# Shaping a minibinder for the ribonuclease VapC

The target is the ribonuclease VapC from Pontimonas: MSLVYLDTSAAVKLAMSEPESDALRGWMGATEGDLLSSSLLVTEILRACHPHGPDATIAARGVIDRINFVEVDRSILEIAAYLAPAAMRTLDAIHLATALGKLPFLRALVTYDKRLAVACRDHGVSVVSPGVDL

The starting design is a 79-residue minibinder: MDYRKIDFSKLSDEEVTKYASEWVLEAVEDDSEEEKAELVKKISSLSSEQLRKIFNNLAKNYGGNLEAVSLIAKQIFKN

Folding the sequences together gives this model.
Amino acid sequence: MSLVYLDTSAAVKLAMSEPESDALRGWMGATEGDLLSSSLLVTEILRACHPHGPDATIAARGVIDRINFVEVDRSILEIAAYLAPAAMRTLDAIHLATALGKLPFLRALVTYDKRLAVACRDHGVSVVSPGVDL
Amino acid sequence: MDYRKIDFSKLSDEEVTKYASEWVLEAVEDDSEEEKAELVKKISSLSSEQLRKIFNNLAKNYGGNLEAVSLIAKQIFKN
């Protein structure tokens, strides 16, 4: 079994048309794996898409329906608190902690956030950002 | 052993797995023998490149904090 973890920046590009969206869809179409993320993503993608109107909201819900979610429990929160670097944003730390729980099965984590990408690589997570070089 | 001083990038593939397992077992010394054996098995299932990156980062950022090492190792290897 192979998993692909999406953070907020990746999920938004699937829901809305951004410069990297075509590259991301192409990469995902060529890549086998079940989609994974934190349950935080539900709130994050809807908040990002909701201001752009009902079509964007519908697209966001379509992306949500494709993803398997890991609930944020106390264990994930405590691990996220310890993750380096100390300056990492809390939401990024929760995404990384969540992805680490599936590391043996994780083909890649998809992000366009430079800070999260660096932190993931430092923790042994393979990172892809189709369409750009982070 | 002082795992803060080990440069995992310089170890052989066999040494990486050995020292990673020893460090995690020290961090979870109160776990059952069955839990410890499962952790070692999962550590051995990762590539040496992944282990070098993980454990150099643990040494640099968490070195003497066995609780942090225990939590992080369990998150990586027990899920």

The site on VapC is mostly helical. Target residues Ile76, Ile79, Tyr82 and Leu83 form a nonpolar patch that continues through Leu100, Gly101, Leu103 and Pro104, bordered by the polar Asp73, Ser75, Asp122 and His123. The binder faces it with helices 3 and 4.

All structures and binding effects here are computational predictions, not experimental measurements. In each round, a script makes replacements in the template, the best design so far, and the variant is compared with that template. Replaced residues always belong to the binder.

## Round 1

Proline goes in place of Asn57, lysine of Glu67, glutamate of Leu71 and valine of Ile76. Asn57 meets target Asp122 and His123, Glu67 grazes target Tyr82, Leu71 rests on that ring, and Ile76 touches target Leu100 and Leu103.

Predicted affinity is about the same, and the template stays. The variant cannot be placed reliably, so contacts offer no explanation.

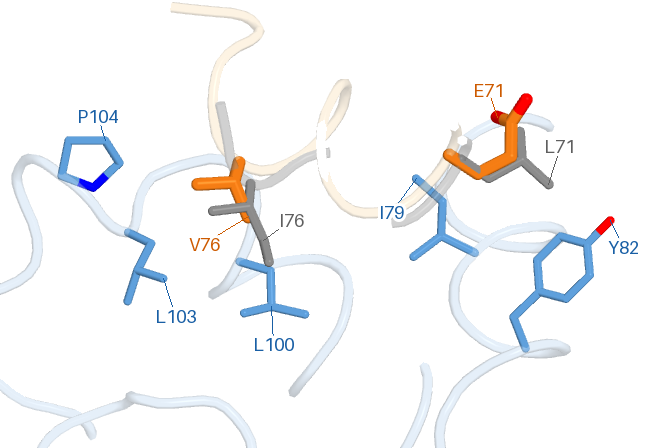
Valine in place of Ile76 and glutamate in place of Leu71, with old side chains gray, new ones orange, and target residues including Tyr82 and Leu100 blue. Here and below, any dashes link polar atoms that lie close in one sampled model; the text follows the consensus of the predictions, so the two can differ.

## Round 2

Methionine takes the place of Tyr62, and proline that of Glu67. Tyr62 lies against target Tyr82, Leu83 and Ala84, hydrogen-bonding to the backbone there, while Glu67 skims target Tyr82.

The calculation disfavors the pair, and no clear binding mode emerges. Losing the tyrosine hydroxyl may matter, though the proline could also contribute.

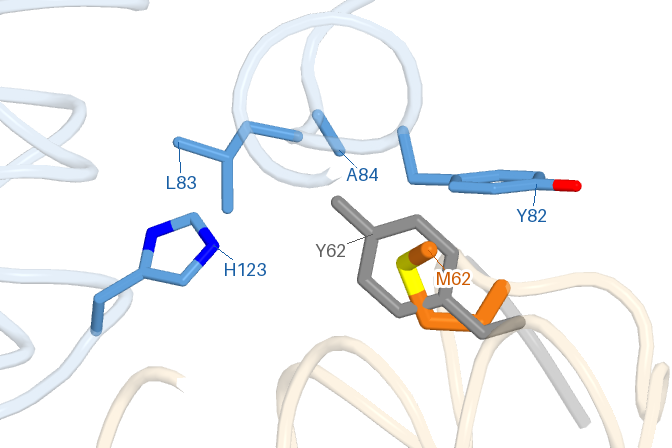
Methionine in place of Tyr62, overlaid on the template's pose beside target Tyr82, Leu83 and Ala84.

## Round 3

This round puts glutamate in place of Gln50, which brushes target Leu103 and Gly124, and phenylalanine in place of Tyr62, which bonds to the target backbone.

The variant is predicted to bind more weakly, and its position is uncertain. Phenylalanine keeps the ring without the hydroxyl, a plausible cost that cannot be separated from the new charge.

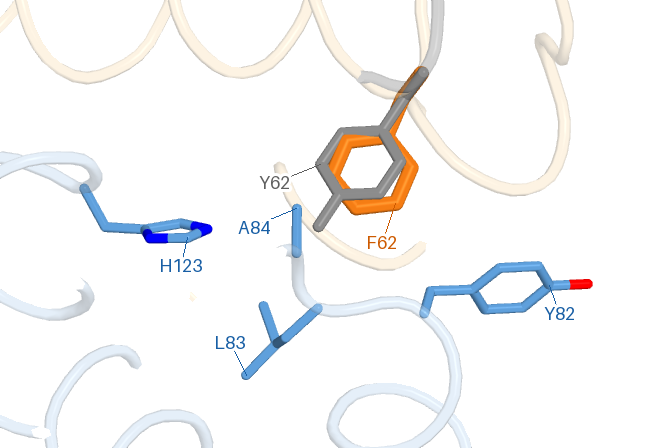
Phenylalanine in place of Tyr62, overlaid on the template's pose near target Tyr82, Leu83 and His123.

## Round 4

Glutamate goes in place of Gln75, a helix 4 residue that touches target Ile79, Leu100 and Gly101 and hydrogen-bonds to the backbone of target Ala97.

The replacement is expected to enhance affinity and enters the template. Glu75 hydrogen-bonds to target Ser75 and lies against target Ile76 and Ile79. It sits near the like charge of target Asp73, which gains a salt bridge with binder Lys78. The benefit may come from helix 4 resettling more than from the charge itself.

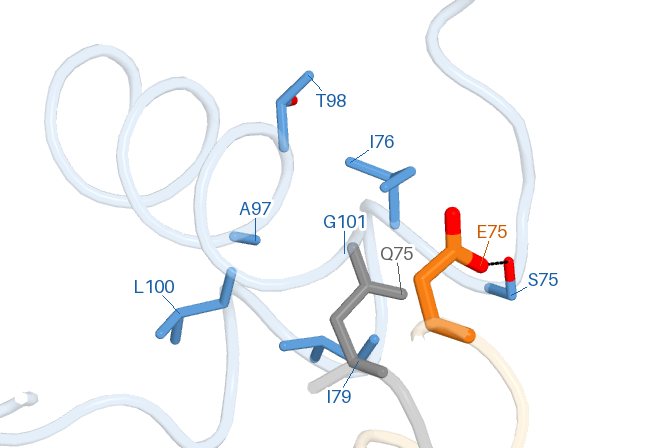
Glutamate in place of Gln75, among target Ser75, Ile76, Ile79 and Gly101.

## Round 5

Leucine is tried in place of Ala68, which sits against target Tyr82.

This is expected to be a much weaker binder, with no dependable placement. The larger side chain may not fit this particular template's arrangement.

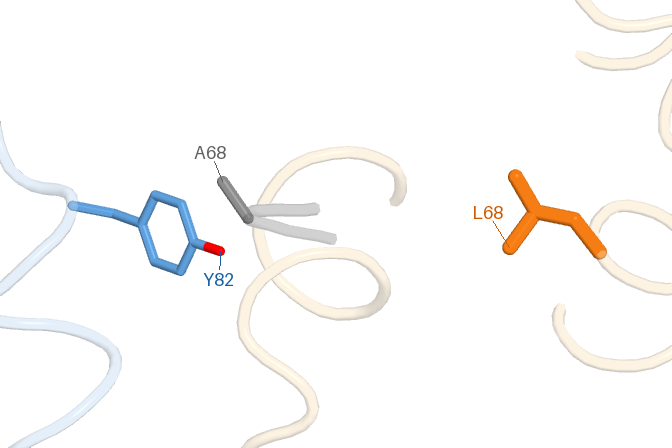
Leucine in place of Ala68, overlaid on the template's pose beside target Tyr82.

## Round 6

Glutamate returns in place of Gln50, this time alone. In the current template, Gln50 hydrogen-bonds to the backbone of target Pro104.

The calculation strongly disfavors it and leaves the complex unresolved. Glutamine can donate a hydrogen bond to a backbone carbonyl and charged glutamate cannot, which probably contributes.

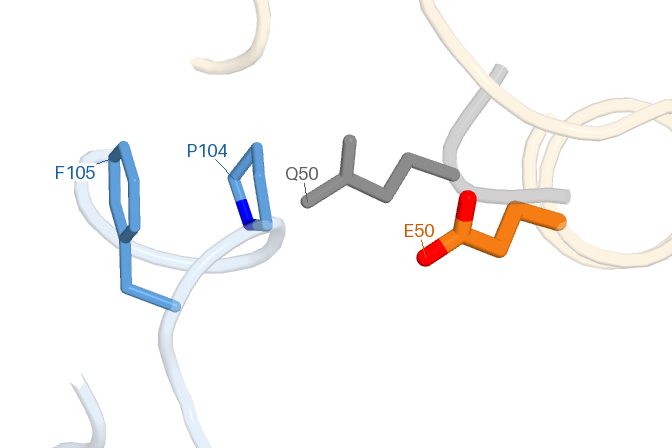
Glutamate in place of Gln50, near target Pro104 and Phe105.

## Round 7

Helix 3 receives threonine in place of Ile54, which touches target Pro104, and isoleucine in place of Asn57, which touches target His123.

The variant is predicted to bind much more tightly and becomes the template. Thr54 still meets target Pro104, while Ile57 lies on target Leu103 and Gly124. Binder Lys53 gains a hydrogen bond to the backbone of target Leu103, although binder Asn61 and Tyr62 lose bonds to the target backbone. A better fit around this nonpolar patch is a likely reason, but neither replacement can claim it alone.

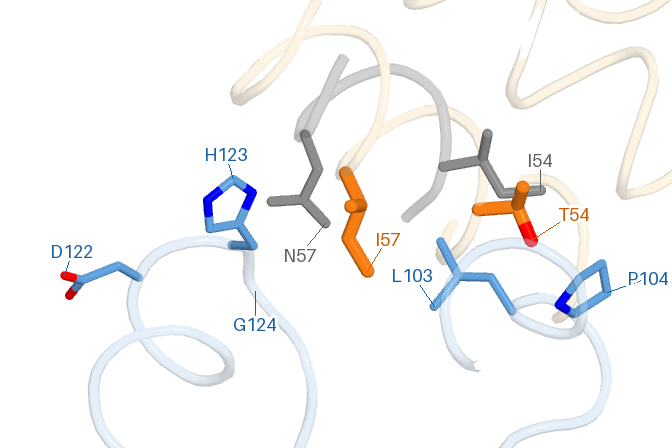
Isoleucine in place of Asn57 and threonine in place of Ile54, with target Leu103, Pro104, His123 and Gly124.

## Round 8

Glutamate stands in place of Leu25, a helix 1 residue with no lasting target contact.

It is expected to reduce affinity sharply, and no reliable complex results. A charge here may disturb the binder's own hydrophobic packing.

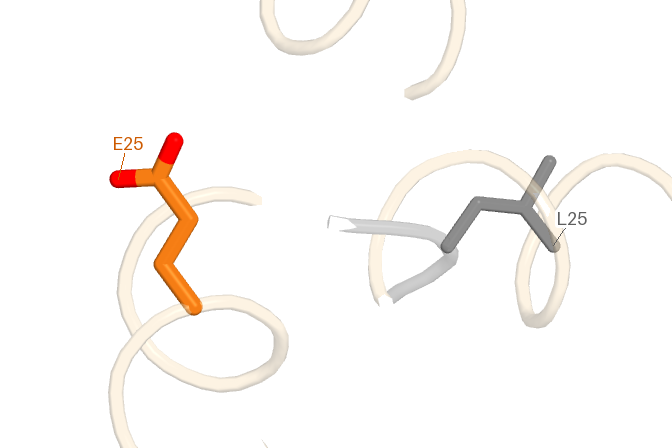
Glutamate in place of Leu25, overlaid on the template's pose.

## Round 9

Also in helix 1, aspartate goes in place of Glu14, which has no regular partner on the target.

Predicted binding is far weaker, and the binder's position is unclear. Contacts do not explain why so small a change costs so much.

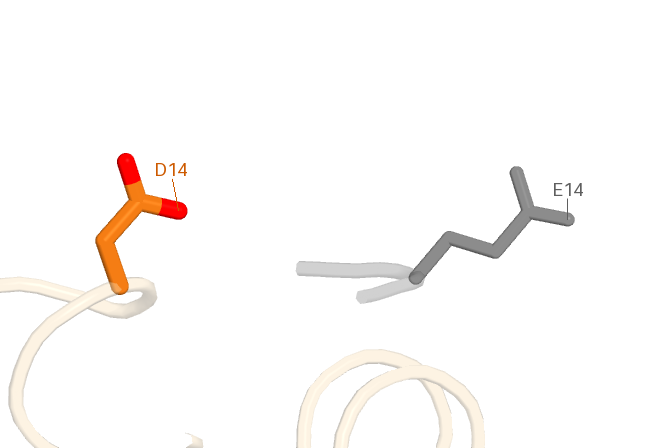
Aspartate in place of Glu14, overlaid on the template's pose.

## Round 10

Glycine goes in place of Lys42, threonine of Ile57, proline of Glu67 and glutamine of Glu75. Lys42 is off the interface, Ile57 covers target Leu103 and Gly124, Glu67 hydrogen-bonds to target Tyr82, and Glu75 to target Ser75.

The set is disfavored by the calculation. Gln75 keeps its hydrogen bond, but Pro67 only rests on target Tyr82, Thr57 no longer reaches target Gly124, and binder Lys78 loses its salt bridge. Any of these could contribute.

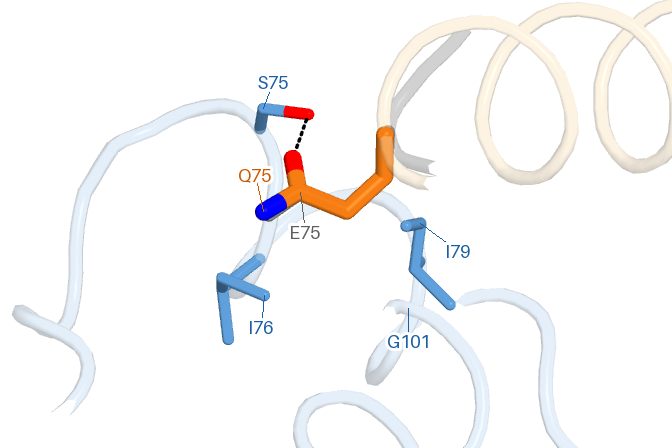
Glutamine in place of Glu75, with target Ser75, Ile76, Ile79 and Gly101.

## Round 11

The replacements are phenylalanine in place of Glu38 and glutamine in place of Asn56. Neither original residue consistently touches VapC.

A far weaker binder is expected. It has no trustworthy placement, and contacts leave the loss unexplained.

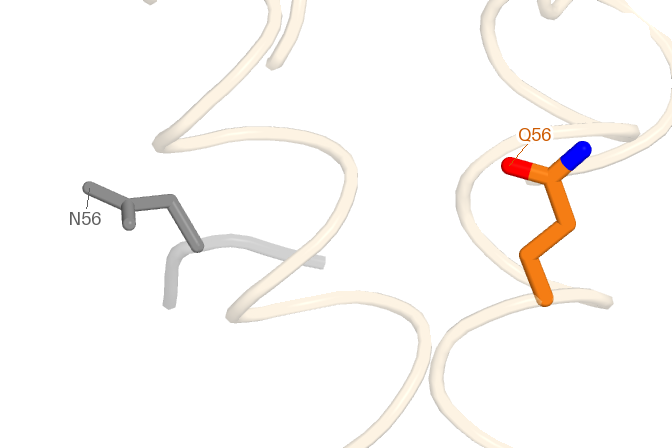
Glutamine in place of Asn56, overlaid on the template's pose.

## Round 12

Isoleucine takes the place of Glu35, in helix 2 and without a persistent target contact.

The calculation heavily disfavors this variant and cannot settle where it sits. No lost contact accounts for the result.

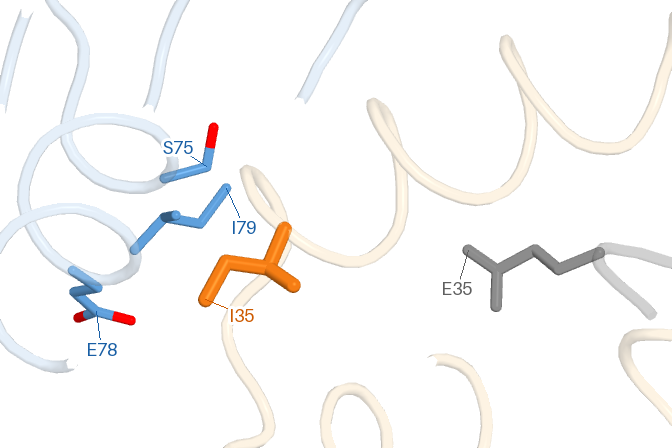
Isoleucine in place of Glu35, overlaid on the template's pose with target Ser75, Glu78 and Ile79.

## Round 13

Leucine goes in place of Trp23, a helix 1 residue outside the interface.

The variant is predicted to bind more tightly, and Leu23 is carried forward. It also stays off the target, and binder Leu46 loses touch with target Phe105. The gain is presumably indirect, perhaps through the packing of the binder's helices.

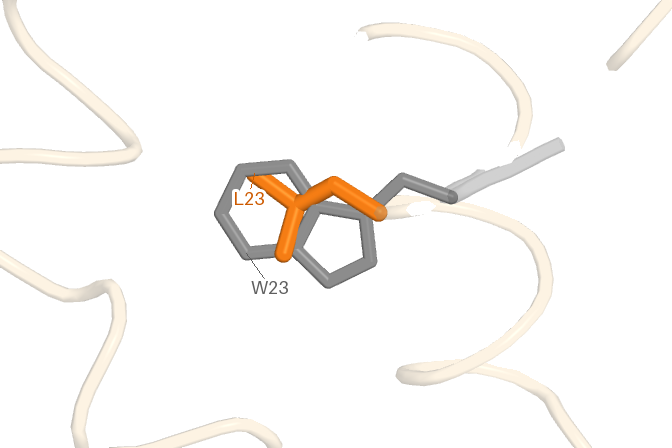
Leucine in place of Trp23, with no target residue close enough to show.

## Round 14

Leucine is put in place of Ile57, which contacts target Leu103 and Gly124, and threonine in place of Ile72, which contacts target Ile79 and Leu100.

Together they are expected to reduce affinity greatly, and the binding mode is uncertain. A polar threonine may suit that nonpolar surface poorly, or leucine's different branching may spoil the fit.

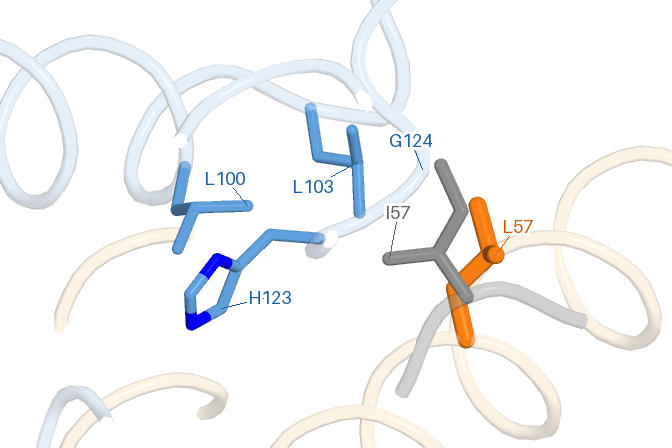
Leucine in place of Ile57, near target Leu103, His123 and Gly124.

## Round 15

This round brings glutamate in place of Lys42, glutamine in place of both Asn56 and Glu67, and leucine in place of Ala68. Lys42 and Asn56 lack target partners, Glu67 leans on target Tyr82, and Ala68 now only grazes it.

The calculation favors the combination, which becomes the template. Gln67 scarcely reaches target Tyr82, while Leu68 settles against that ring and target Ile79. The same leucine fares badly in round 5, so intervening or accompanying replacements may make room for it. Its own contribution is not isolated.

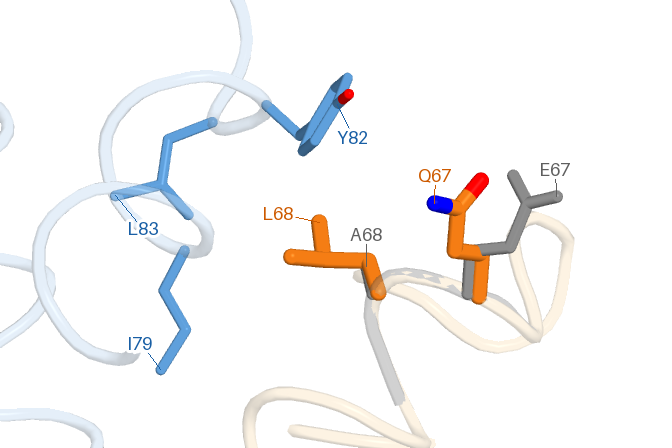
Leucine in place of Ala68 and glutamine in place of Glu67, beside target Ile79, Tyr82 and Leu83.

## Round 16

Tyrosine goes in place of Asn61, which touches target His123 and hydrogen-bonds to its backbone.

Expected affinity hardly moves, so the template stays. Tyr61 spreads over target Asp122, His123 and Gly124, perhaps offsetting the lost hydrogen bond with broader packing.

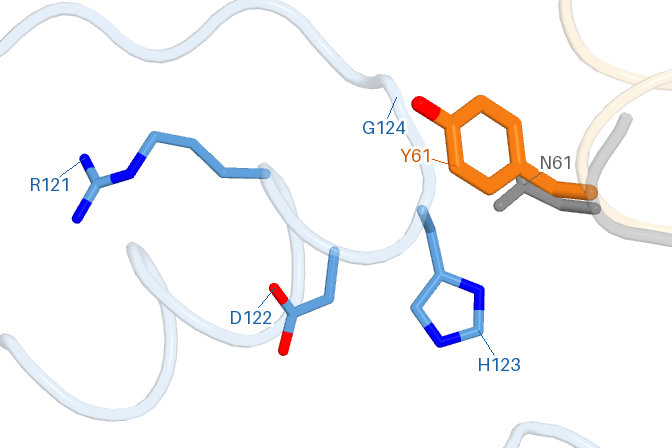
Tyrosine in place of Asn61, with target Asp122, His123 and Gly124.

## Round 17

Valine takes the place of Glu75, which bonds to target Ser75 and touches target Ile76, Ile79 and Gly101.

The variant is predicted to bind about as tightly, and Glu75 is retained. Val75 still meets target Ile79 and Gly101, but the hydrogen bond and the salt bridge from binder Lys78 disappear. Relief of repulsion with target Asp73 may compensate.

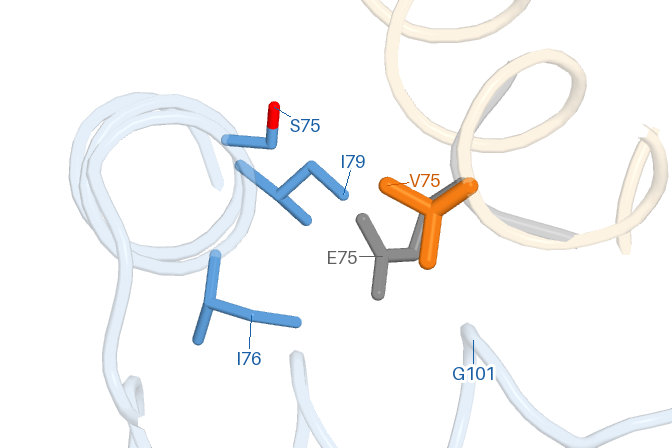
Valine in place of Glu75, with target Ser75, Ile76, Ile79 and Gly101.

## Round 18

Tryptophan goes in place of Leu46, a loop residue on target Pro104, and histidine in place of Tyr62, which now touches target Leu83 and Leu100 and hydrogen-bonds to target His123.

This is expected to be a weaker binder. Trp46 additionally reaches target Phe105, but His62 touches only target His123, and binder Lys53 loses hydrogen bonds to the target backbone. The smaller ring may cover too little, or the tryptophan may displace helix 3.

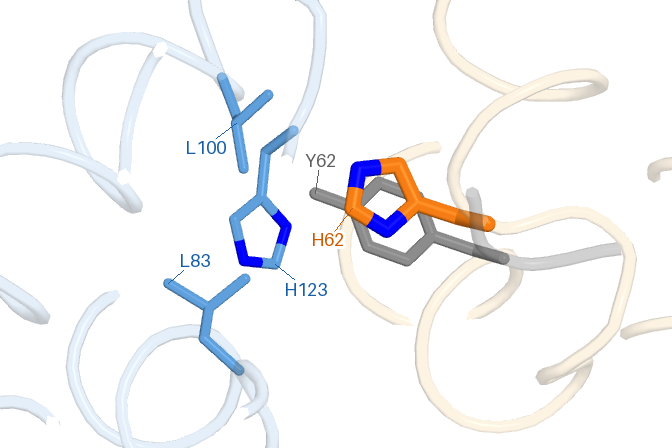
Histidine in place of Tyr62, with target Leu83, Leu100 and His123.

## Round 19

Threonine stands in place of Tyr62, and tyrosine in place of Glu75. Tyr62 contacts target Leu83, Leu100 and His123, while Glu75 contacts target Ser75, Ile76, Ile79 and Gly101.

The pair is predicted to bind far more weakly. Tyr75 keeps those neighbors without the hydrogen bond, Thr62 loses steady contact with VapC, and the salt bridge from binder Lys78 goes. Removing the ring at position 62 is a plausible cause, though not separately tested.

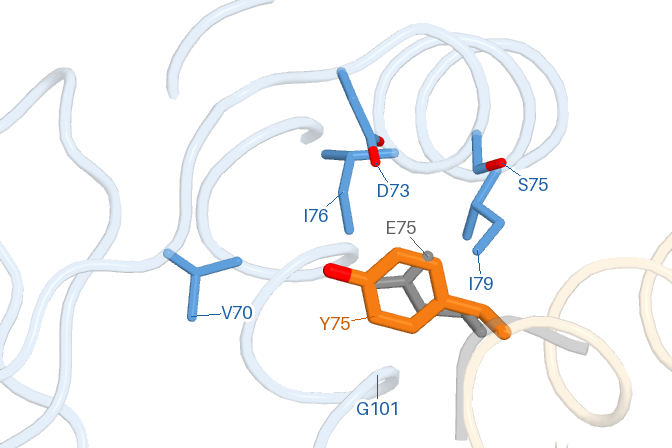
Tyrosine in place of Glu75, near target Asp73, Ser75, Ile76 and Ile79.

## What VapC wants from a binder

The best design carries the replacements from rounds 4, 7, 13 and 15: MDYRKIDFSKLSDEEVTKYASELVLEAVEDDSEEEKAELVKEISSLSSEQLRKTFQILAKNYGGNLQLVSLIAKEIFKN

It contains Leu23, Glu42, Thr54, Gln56, Ile57, Gln67, Leu68 and Glu75. It is predicted to bind far more tightly than the starting design, with a confidently modelled interface.

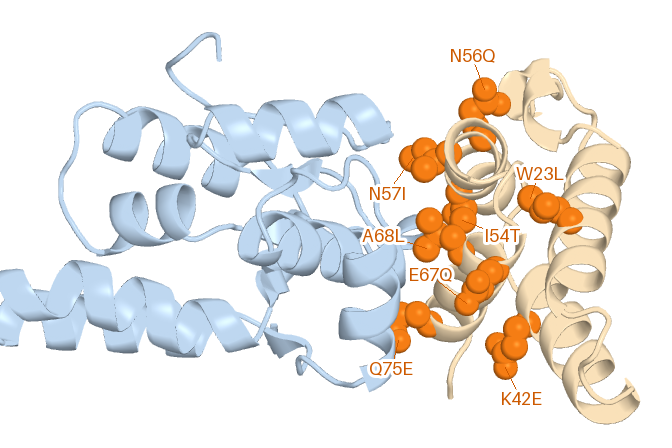
The final complex, with the target pale blue, the binder pale orange and side chains that differ from the start as orange spheres.

The predictions favor a nonpolar center. On binder helix 3, that means isoleucine at 57 beside threonine at 54, over target Leu103 and Pro104, and tyrosine at 62, spanning target Leu83, Leu100 and His123. On helix 4, aliphatic Leu68, Leu71 and Ile72 surround target Ile79.

Around this center, the favored design offers hydrogen bonds to the target backbone from binder Lys53 and Asn61. There is some latitude, since position 61 also accepts tyrosine, and position 75 takes glutamate or valine about equally.

The predictions argue against glutamate at binder position 50 and, from combined replacements only, against giving up Tyr62 or the pairing of Ile57 and Ile72. They also call for care outside the interface, where replacing binder Glu14, Leu25 or Glu35 brings large computed losses.